# Fitting a minibinder to a CYTH domain

How can a helical binder cover greasy side chains that lie among charged ones? This site on a CYTH domain-containing protein from Lysinibacillus xylanilyticus mixes aromatic and aliphatic surfaces with acids and bases, and burying a charge without a partner is costly.

Target: MAQQLEIEFKNLLTKQQYEHLLQAFNIPENAIHRQTNHYFDTPSQAIRKLQSGLRIRQIDKYFECTLKEKNAEHAHLETTDELTAEQAKKMLAGEGFYAPEVAKRLALFNISLEKLAVFGSLTTDRVEIPYRDGLLVFDHSFYLQCDDYEVEYESKDAIKGNAIFDEFLQQYGIEKRVTDKKIARFMKALQMNN

Starting binder, 91 residues: SSNLSYEERRELYSEMVRELLDIVADFLEDNGYKYYGDDFDFDEFSDELFESDEVQDLLEEFDIDEDDFREYFRENGNKMLDLIYIREIFR

A model of the two together, with the target as the first chain:
């Protein structure tokens, strides 16, 4: 698995919007797949300084290493190596680096592979749906003992993909970059009745 | 109030964390913090953040004791900074 240019559009969802989308698309529970991402950097945060991210993704017994580099506003350059479970285990333990195409990219930036270590992990329940000429993704992510919800649209064309995603958000009444402080204020008002 | 269900309390906590993540992200950007590299001082950042109107409003909104919040942020703040970066890159 090699280098690929990814074009994607993303938007946060409320829990209610996420649940509505699952119902609207008739998503069965067995279409929801759990993945865990382990994120790497050096102590000097050399990957962050390149506005990049490095991860090992696990889905059941499948493992891959990906370096994600920002290319344009909605486009990223992703370099991916598939790993065996043993290779992934060793990399997560800091015992070598077994992602050759990722290593080639990191070498261009003079990043020391032996200094890479996991600094965080994120678990996501993901649904992927063919939609129009692309891929619609519903994510339910878990972190800091809380969760959030997100929709993505992956496209092969930035202009068409943007239009499709805008139409999708409008169809389901989803505002771009929703900050739902209204729910928090409502719940605080309930507490003040105590 | 005391009548909140487990699910309502979990959602309230989740909303607090999501709002706090937004506040921290905005604070980093607005004040020109580079939270990567050797010259980032977490304790100094935390002190300045706690003095912000946005955090004080959040504490009042969610009825959170300031000392409890400071302990929470000491334990979780670096993870929040990491998550903010992960979201920026992978979002």
């Amino acid at each position: 698995m090699a280098q690929q240019l990814e074009i994607e559009f993303k938007n946060l969802l409320t829990k209610q919007q996420y649940e509505h989308l699952l119902q609207a698309f008739n998503i069965p529970e067995n279409a929801i797949h759990r993945q865990t991402n382990h994120y790497f950097d050096t102590p000097s945060q050399a990957i962050r300084k390149l506005q990049s991210g490095l991860r090992i993704r696990q889905i059941d017994k499948y493992f891959e290493c990906t370096l994600k580099e920002k290319n344009a506003e909605h486009a990223h350059l992703e370099t991916t190596d598939e790993l065996t479970a043993e290779q992934a285990k060793k990399m997560l333990a800091g015992e070598g680096f077994y992602a050759p195409e990722v290593a080639k990219r990191l070498a261009l930036f003079n990043i020391s592979l032996e200094k890479l270590a996991v600094f965080g992990s994120l678990t996501t329940d993901r649904v992927e749906i063919p939609y129009r000429d692309g891929l619609l993704v519903f994510d339910h992510s878990f972190y800091l003992q809380c969760d959030d919800y997100e929709v993505e649209y992956e496209s092969k064309d930035a202009i068409k993909g943007n239009a499709i995603f805008d139409e999708f958000l409008q169809q389901y009444g989803i505002e771009k970059r929703v900050t739902d402080k209204k729910i928090a204020r409502f719940m605080k008002a309930l507490q003040m009745n105590n | 109030s005391s009548n909140l269900s487990y699910e309502e309390r979990r959602e309230l906590y989740s909303e607090m964390v999501r709002e706090l993540l937004d506040i921290v992200a905005d604070f980093l950007e607005d004040n020109g913090y580079k939270y990567y590299g050797d010259d980032f001082d977490f304790d100094e950042f935390s002190d300045e953040l706690f003095e912000s109107d946005e955090v004080q409003d959040l504490l009042e909104e969610f009825d959170i004791d300031e000392d409890d919040f400071r302990e929470y942020f000491r334990e979780n703040g670096n993870k929040m900074l990491d998550l903010i970066y992960i979201r920026e890159i992978f979002r």

All structures here are models, and every effect on binding is computed rather than measured. Each step edits the binder and is compared with the parent sequence, the best design so far.

## Step 1: S2A/I89V/R91E

Problem: Does S2A/I89V/R91E strengthen, weaken or preserve predicted binding?

Solution: It strengthens it, by this estimate, and becomes the parent sequence. In helix 4, V89 keeps target S52 but loses Q51. Terminal E91 gives up salt bridges to target D148 and E150, while position 2 makes no lasting contact. The pose shifts, and these contacts do not explain the gain.

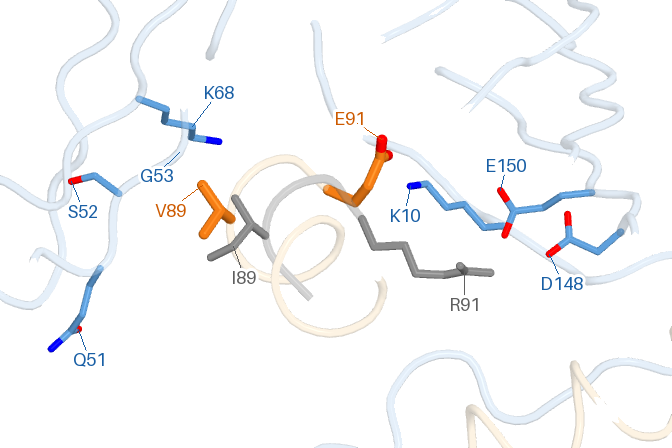
R91E and I89V near target K10, Q51, S52, D148 and E150, with old side chains gray, new ones orange and target residues blue. Each close-up shows one of several predicted models, with close polar atoms joined by dashes; the description keeps to bonds found in a majority of the models.

## Step 2: D38E/K79Y/F90M

Problem: Does D38E/K79Y/F90M compromise recognition of the target?

Solution: Yes, predicted recognition suffers badly. Loop residue 38 keeps its salt bridge to target K49, and Y79 in helix 4 adds contacts. F90, in the same helix, rests against target Y39, G53, L54, R55 and K68. Methionine retains most of these, but may fill the space less well than a flat ring.

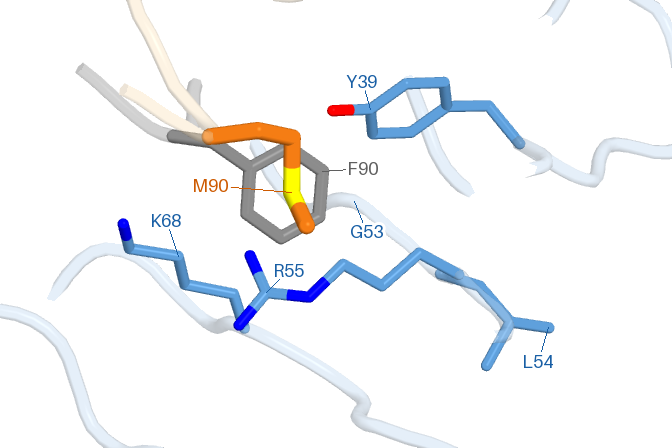
F90M beside target Y39, G53, L54, R55 and K68.

## Step 3: D22Q/E29Y/Y85E

Problem: Would swapping in D22Q/E29Y/Y85E be an upgrade?

Solution: No, a large predicted downgrade, with no reliable pose to inspect. In the parent sequence, D22 has no stable partner, E29 pairs with target R185, and Y85 in helix 4 lies against target R48 and hydrogen-bonds to the S52 backbone. Losing that ring is one plausible cause.

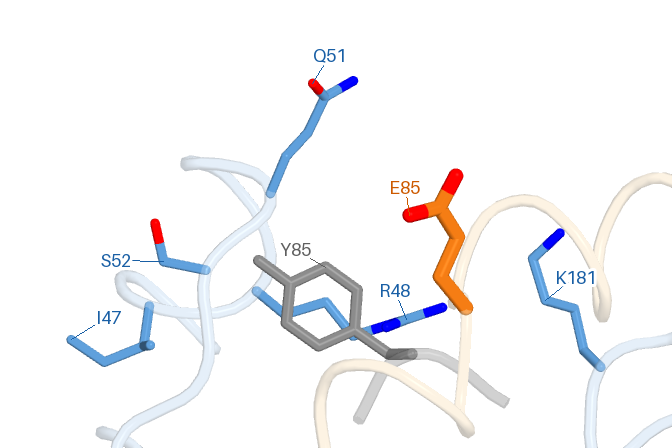
Y85E with target I47, R48, Q51 and S52.

## Step 4: L21R/D26A/F90Q

Problem: Does the L21R/D26A/F90Q variant gain or lose predicted affinity?

Solution: It loses a great deal. In helix 1, R21 trades packing on target Y143 for a salt bridge to D148, and A26 drops the bridge to target K181. Q90 hydrogen-bonds to target K10, R55 and K68, yet these polar links apparently cannot replace the lost nonpolar packing.

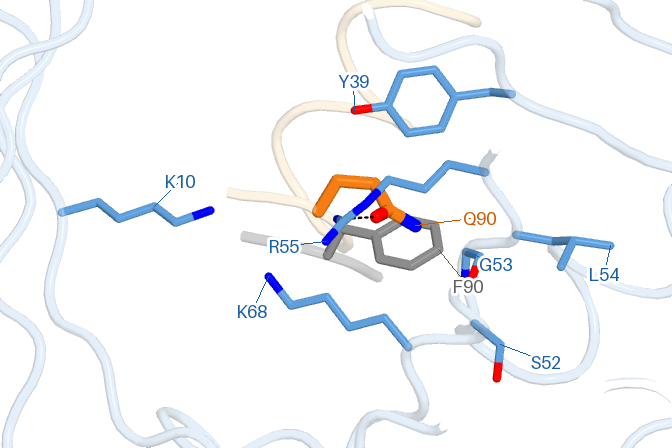
F90Q among target K10, Y39, G53, R55 and K68.

## Step 5: S14N/E29D/K79E

Problem: What is the best estimate of how S14N/E29D/K79E affects binding?

Solution: Predicted binding is roughly preserved, and the parent sequence stays. In helix 1, N14 reaches further than serine, touching target C146 and hydrogen-bonding to D147. E79 bonds to the target's L144 backbone, but the shorter D29 loses target R185. Gains and losses may cancel.

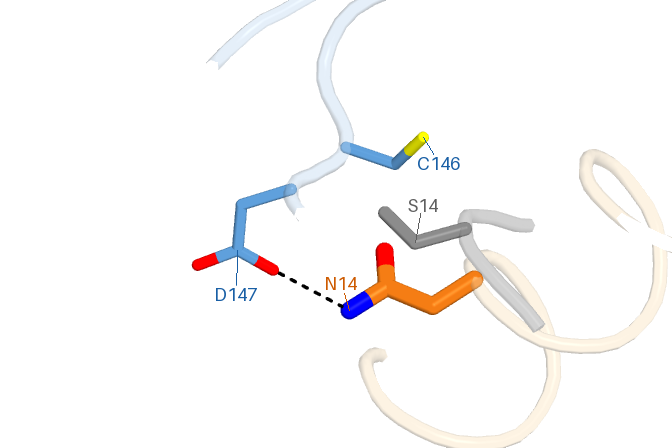
S14N next to target C146 and D147.

## Step 6: R10A/K79L/Y85R

Problem: Is recognition compromised by R10A/K79L/Y85R?

Solution: Yes, severely in the prediction, which yields no trustworthy pose. The edits remove binder R10's bridge to target D147, alter a neighbor of target L144, and replace the ring beside target R48 with a like charge. Repulsion there is possible but unconfirmed.

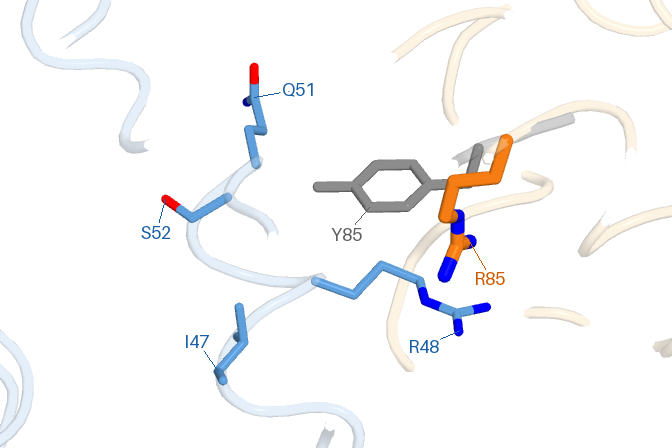
Y85R, overlaid on the parent sequence's pose, near target R48, Q51 and S52.

## Step 7: D30G/Y36I/R87E

Problem: Suppose D30G/Y36I/R87E goes in. Is that an upgrade?

Solution: No, a predicted downgrade. G30 loses a salt bridge to target R185 and may loosen helix 1. Loop residue I36 exchanges packing on target R48 for a backbone hydrogen bond to Q45. In helix 4, E87 abandons target Y143 and D148, the latter perhaps repelling it.

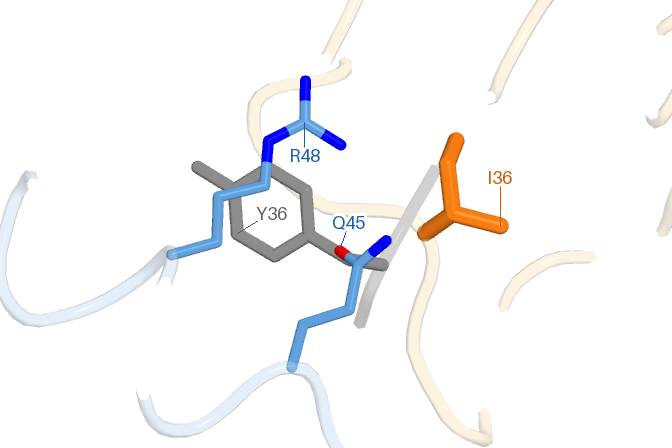
Y36I near target Q45 and R48, with the old binder overlaid on the new pose.

## Step 8: S14N/R18W/V89I

Problem: Does S14N/R18W/V89I gain or lose affinity?

Solution: It gains predicted affinity and becomes the parent sequence. R18 in helix 1 met target D147 and D148; W18 hydrogen-bonds to target Y143 and spreads over D148, A184 and M187. An indole suits such a spot, offering a broad nonpolar face and a donor. N14 again engages target D147, and I89 regains target Q51, so credit may be shared.

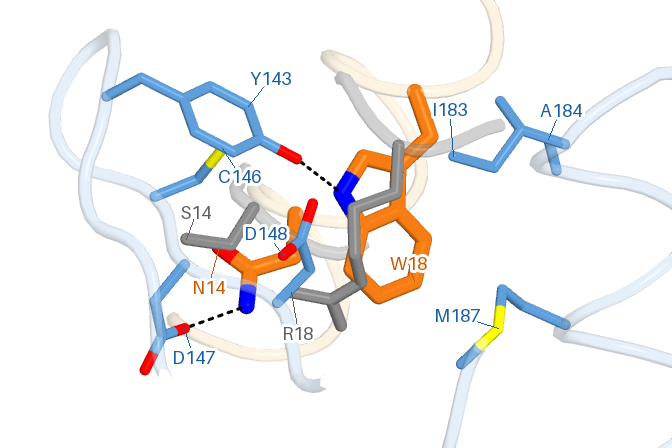
R18W and S14N with target Y143, C146, D147, A184 and M187.

## Step 9: W18R/D22R/L83F

Problem: Does W18R/D22R/L83F strengthen, weaken or preserve binding?

Solution: It weakens it, by this estimate, and the pose moves. R18 merely grazes target Y143 and D147. D22 had accepted hydrogen bonds from the target's I183 and A184 backbone, apparently capping a helix, which arginine's side chain cannot do. F83 in helix 4 adds contact with target L144, evidently too little to compensate.

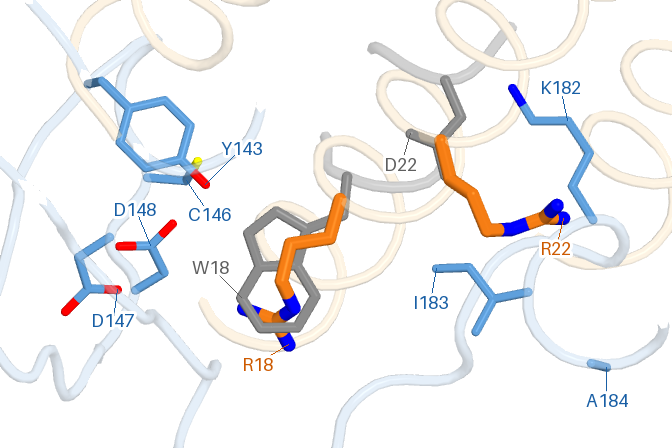
W18R and D22R near target Y143, D147, K182, I183 and A184.

## Step 10: E19H/L21E/I89M

Problem: Does E19H/L21E/I89M compromise recognition?

Solution: Yes, predicted recognition falls sharply. H19 touches target I183 instead of A184, M89 extends to target K68, and E21 loses leucine's contact with target L144. The pose shifts, and binder Y13 loses its hold on target L144 and Q145. Together with step 4, this suggests that position 21 tolerates charge poorly.

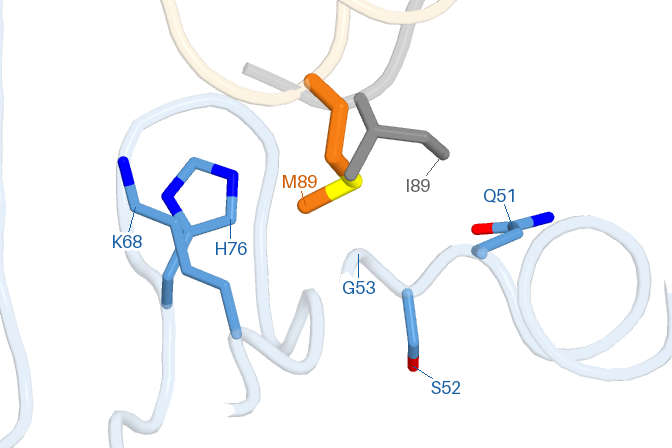
I89M beside target Q51, S52 and K68.

## Step 11: G37K/R87F/E91R

Problem: Would G37K/R87F/E91R be an upgrade for binding?

Solution: Yes, a predicted upgrade, and it is carried forward. E91 paired with target R177 but sat near the like-charged E150; R91 bridges to target D148 and hydrogen-bonds to S141. F87 gives up its predecessor's polar links but keeps packing on target Y143, and loop residue K37 touches target Q45. Arginine 91 plausibly takes over the acidic partner while a ring covers the tyrosine.

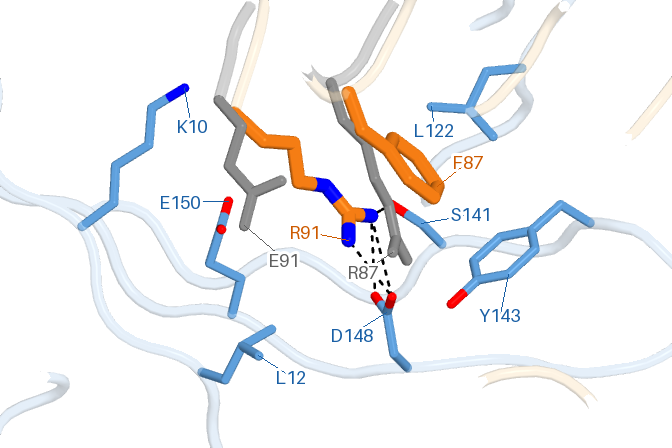
E91R and R87F with target S141, Y143, D148 and E150.

## Step 12: V17M/D22R/E61R

Problem: Does the V17M/D22R/E61R variant gain or lose affinity?

Solution: It loses predicted affinity. M17 touches target L144 and C146, as valine did. R22 reaches target M187 but forfeits the backbone hydrogen bonds, and R61 in helix 3 loses the bridge to target K188. Acids probably suit this lysine-flanked region better.

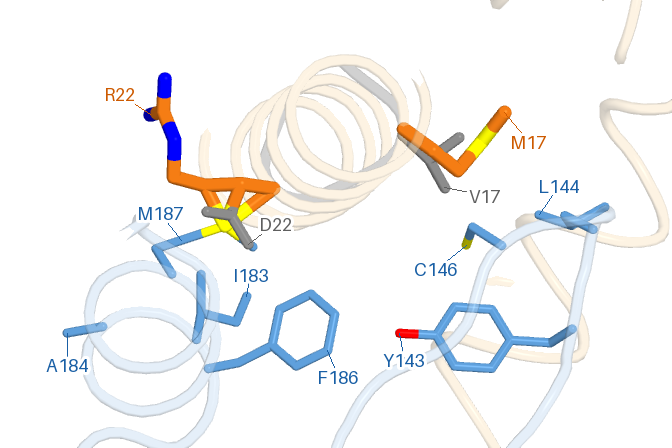
D22R and V17M near target L144, C146, I183, A184 and M187.

## Step 13: N14A/W18R/F87R

Problem: How is N14A/W18R/F87R expected to affect binding?

Solution: It weakens it greatly, by this estimate. A14 cannot make asparagine's hydrogen bonds to target D147. R18 and R87 form salt bridges to target D147 and D148, respectively, but the indole's cover over target I183, A184 and M187 disappears. Exposed ion pairs seem a poor trade for that packing.

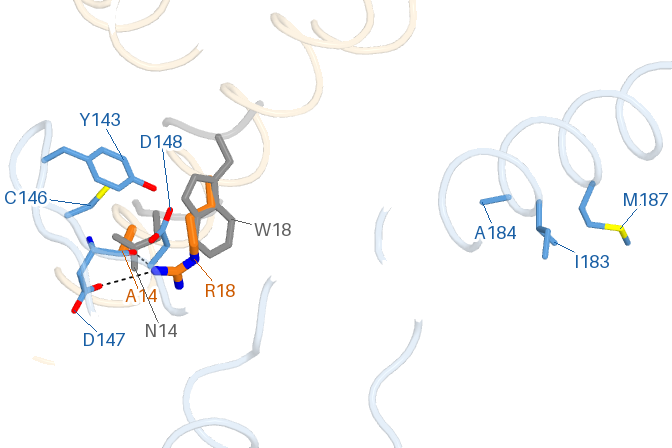
W18R and N14A with target C146, D147, I183, A184 and M187.

## Step 14: Y35F/Y85R/F87I

Problem: Does Y35F/Y85R/F87I compromise recognition?

Solution: Yes, heavily, according to the prediction. R85 still touches target R48 and F119 but loses tyrosine's hydrogen bonds to D41 and the R48 backbone. I87 loses target Y143, and loop residue F35 loses target K49. Each replacement of Y85 accompanies a large drop, suggesting that its ring and hydroxyl matter.

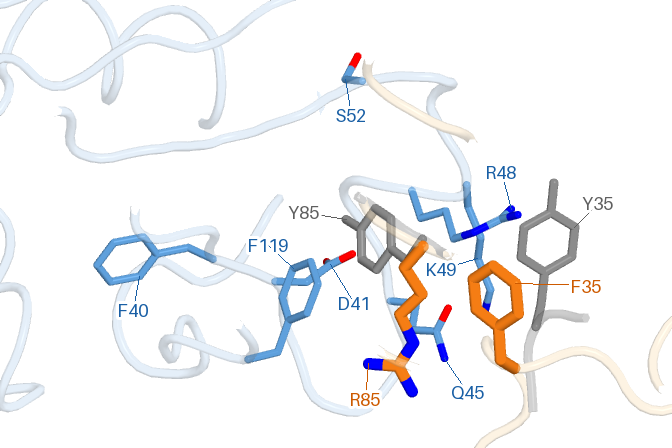
Y85R and Y35F near target D41, Q45, R48, K49 and F119.

## Step 15: M16F/W18R/D26E

Problem: Suppose M16F/W18R/D26E is swapped in. Is that an upgrade?

Solution: No, a predicted downgrade. Position 16 has no lasting target contact either way. R18 bonds only to the target's D147 backbone, E26 loses the bridge to target K182, and binder D22 slips from target K182 and I183. Tryptophan may help seat this whole stretch of helix 1.

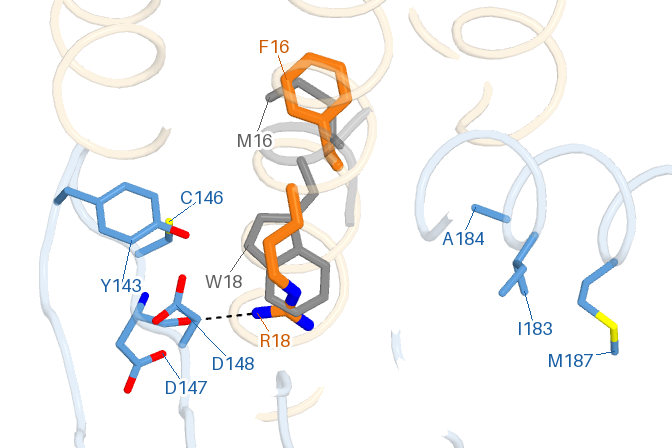
W18R and M16F with target Y143, D147, I183, A184 and M187.

## Step 16: E7L/N14S/K34R

Problem: Does E7L/N14S/K34R gain or lose affinity?

Solution: It loses affinity in the model. L7 removes helix 1's salt bridge to target K15, while loop residue R34 keeps its backbone bond to target R48. S14 holds the target's D147 backbone but misses that side chain and C146, perhaps being too short. Binder Y13 also loses its contacts with target L144, Q145 and C146.

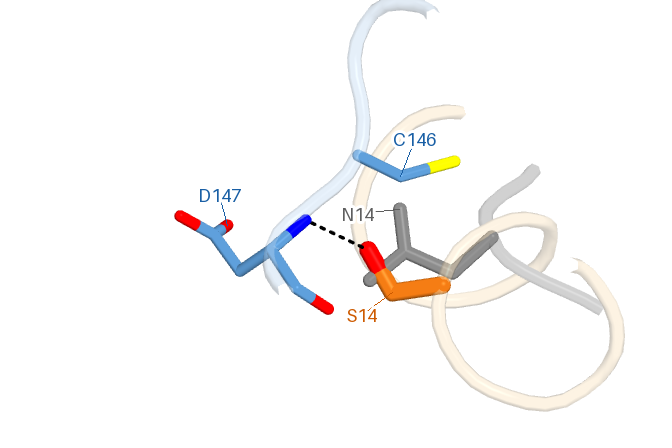
N14S beside target C146 and D147.

## What this target wants

The best design comes from step 11 and differs from the start by S2A/S14N/R18W/G37K/R87F. Its predicted binding is far better, and its interface is modelled with confidence.

Final binder: SANLSYEERRELYNEMVWELLDIVADFLEDNGYKYYKDDFDFDEFSDELFESDEVQDLLEEFDIDEDDFREYFRENGNKMLDLIYIFEIFR

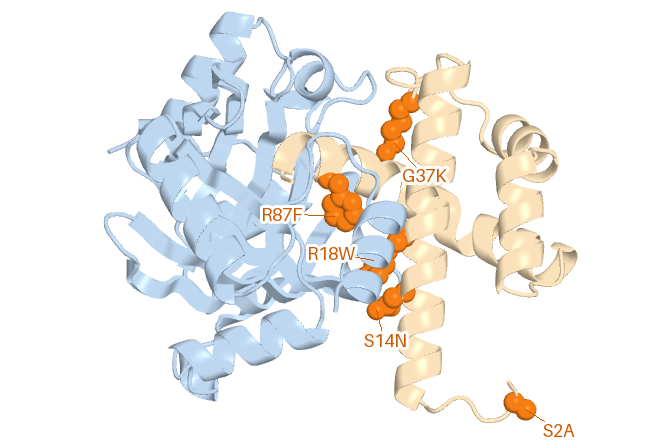
The final complex, with the target pale blue, the binder pale orange and side chains that differ from the start as orange spheres.

Because edits come in groups, individual roles remain inferences. In helix 1, the predictions favor tryptophan at 18 against target Y143, I183, A184 and M187, asparagine at 14 for target D147, and leucine at 21. They also favor acids at binder positions 7, 22, 26 and, in helix 3, 61, facing target K15, the I183–A184 backbone, K182 and K188.

In helix 4, they favor aromatic rings: Y85 by target D41, R48 and F119, F87 on target Y143, and F90 against target Y39, R55 and K68. Binder positions 89 and 91 are less settled, since improved designs contain isoleucine or valine at the first and arginine or glutamate at the second.

The predictions argue against trading W18 for arginine, putting a charge at 21 or a base at 22, and replacing the rings at 85 or 90, even when new polar contacts appear.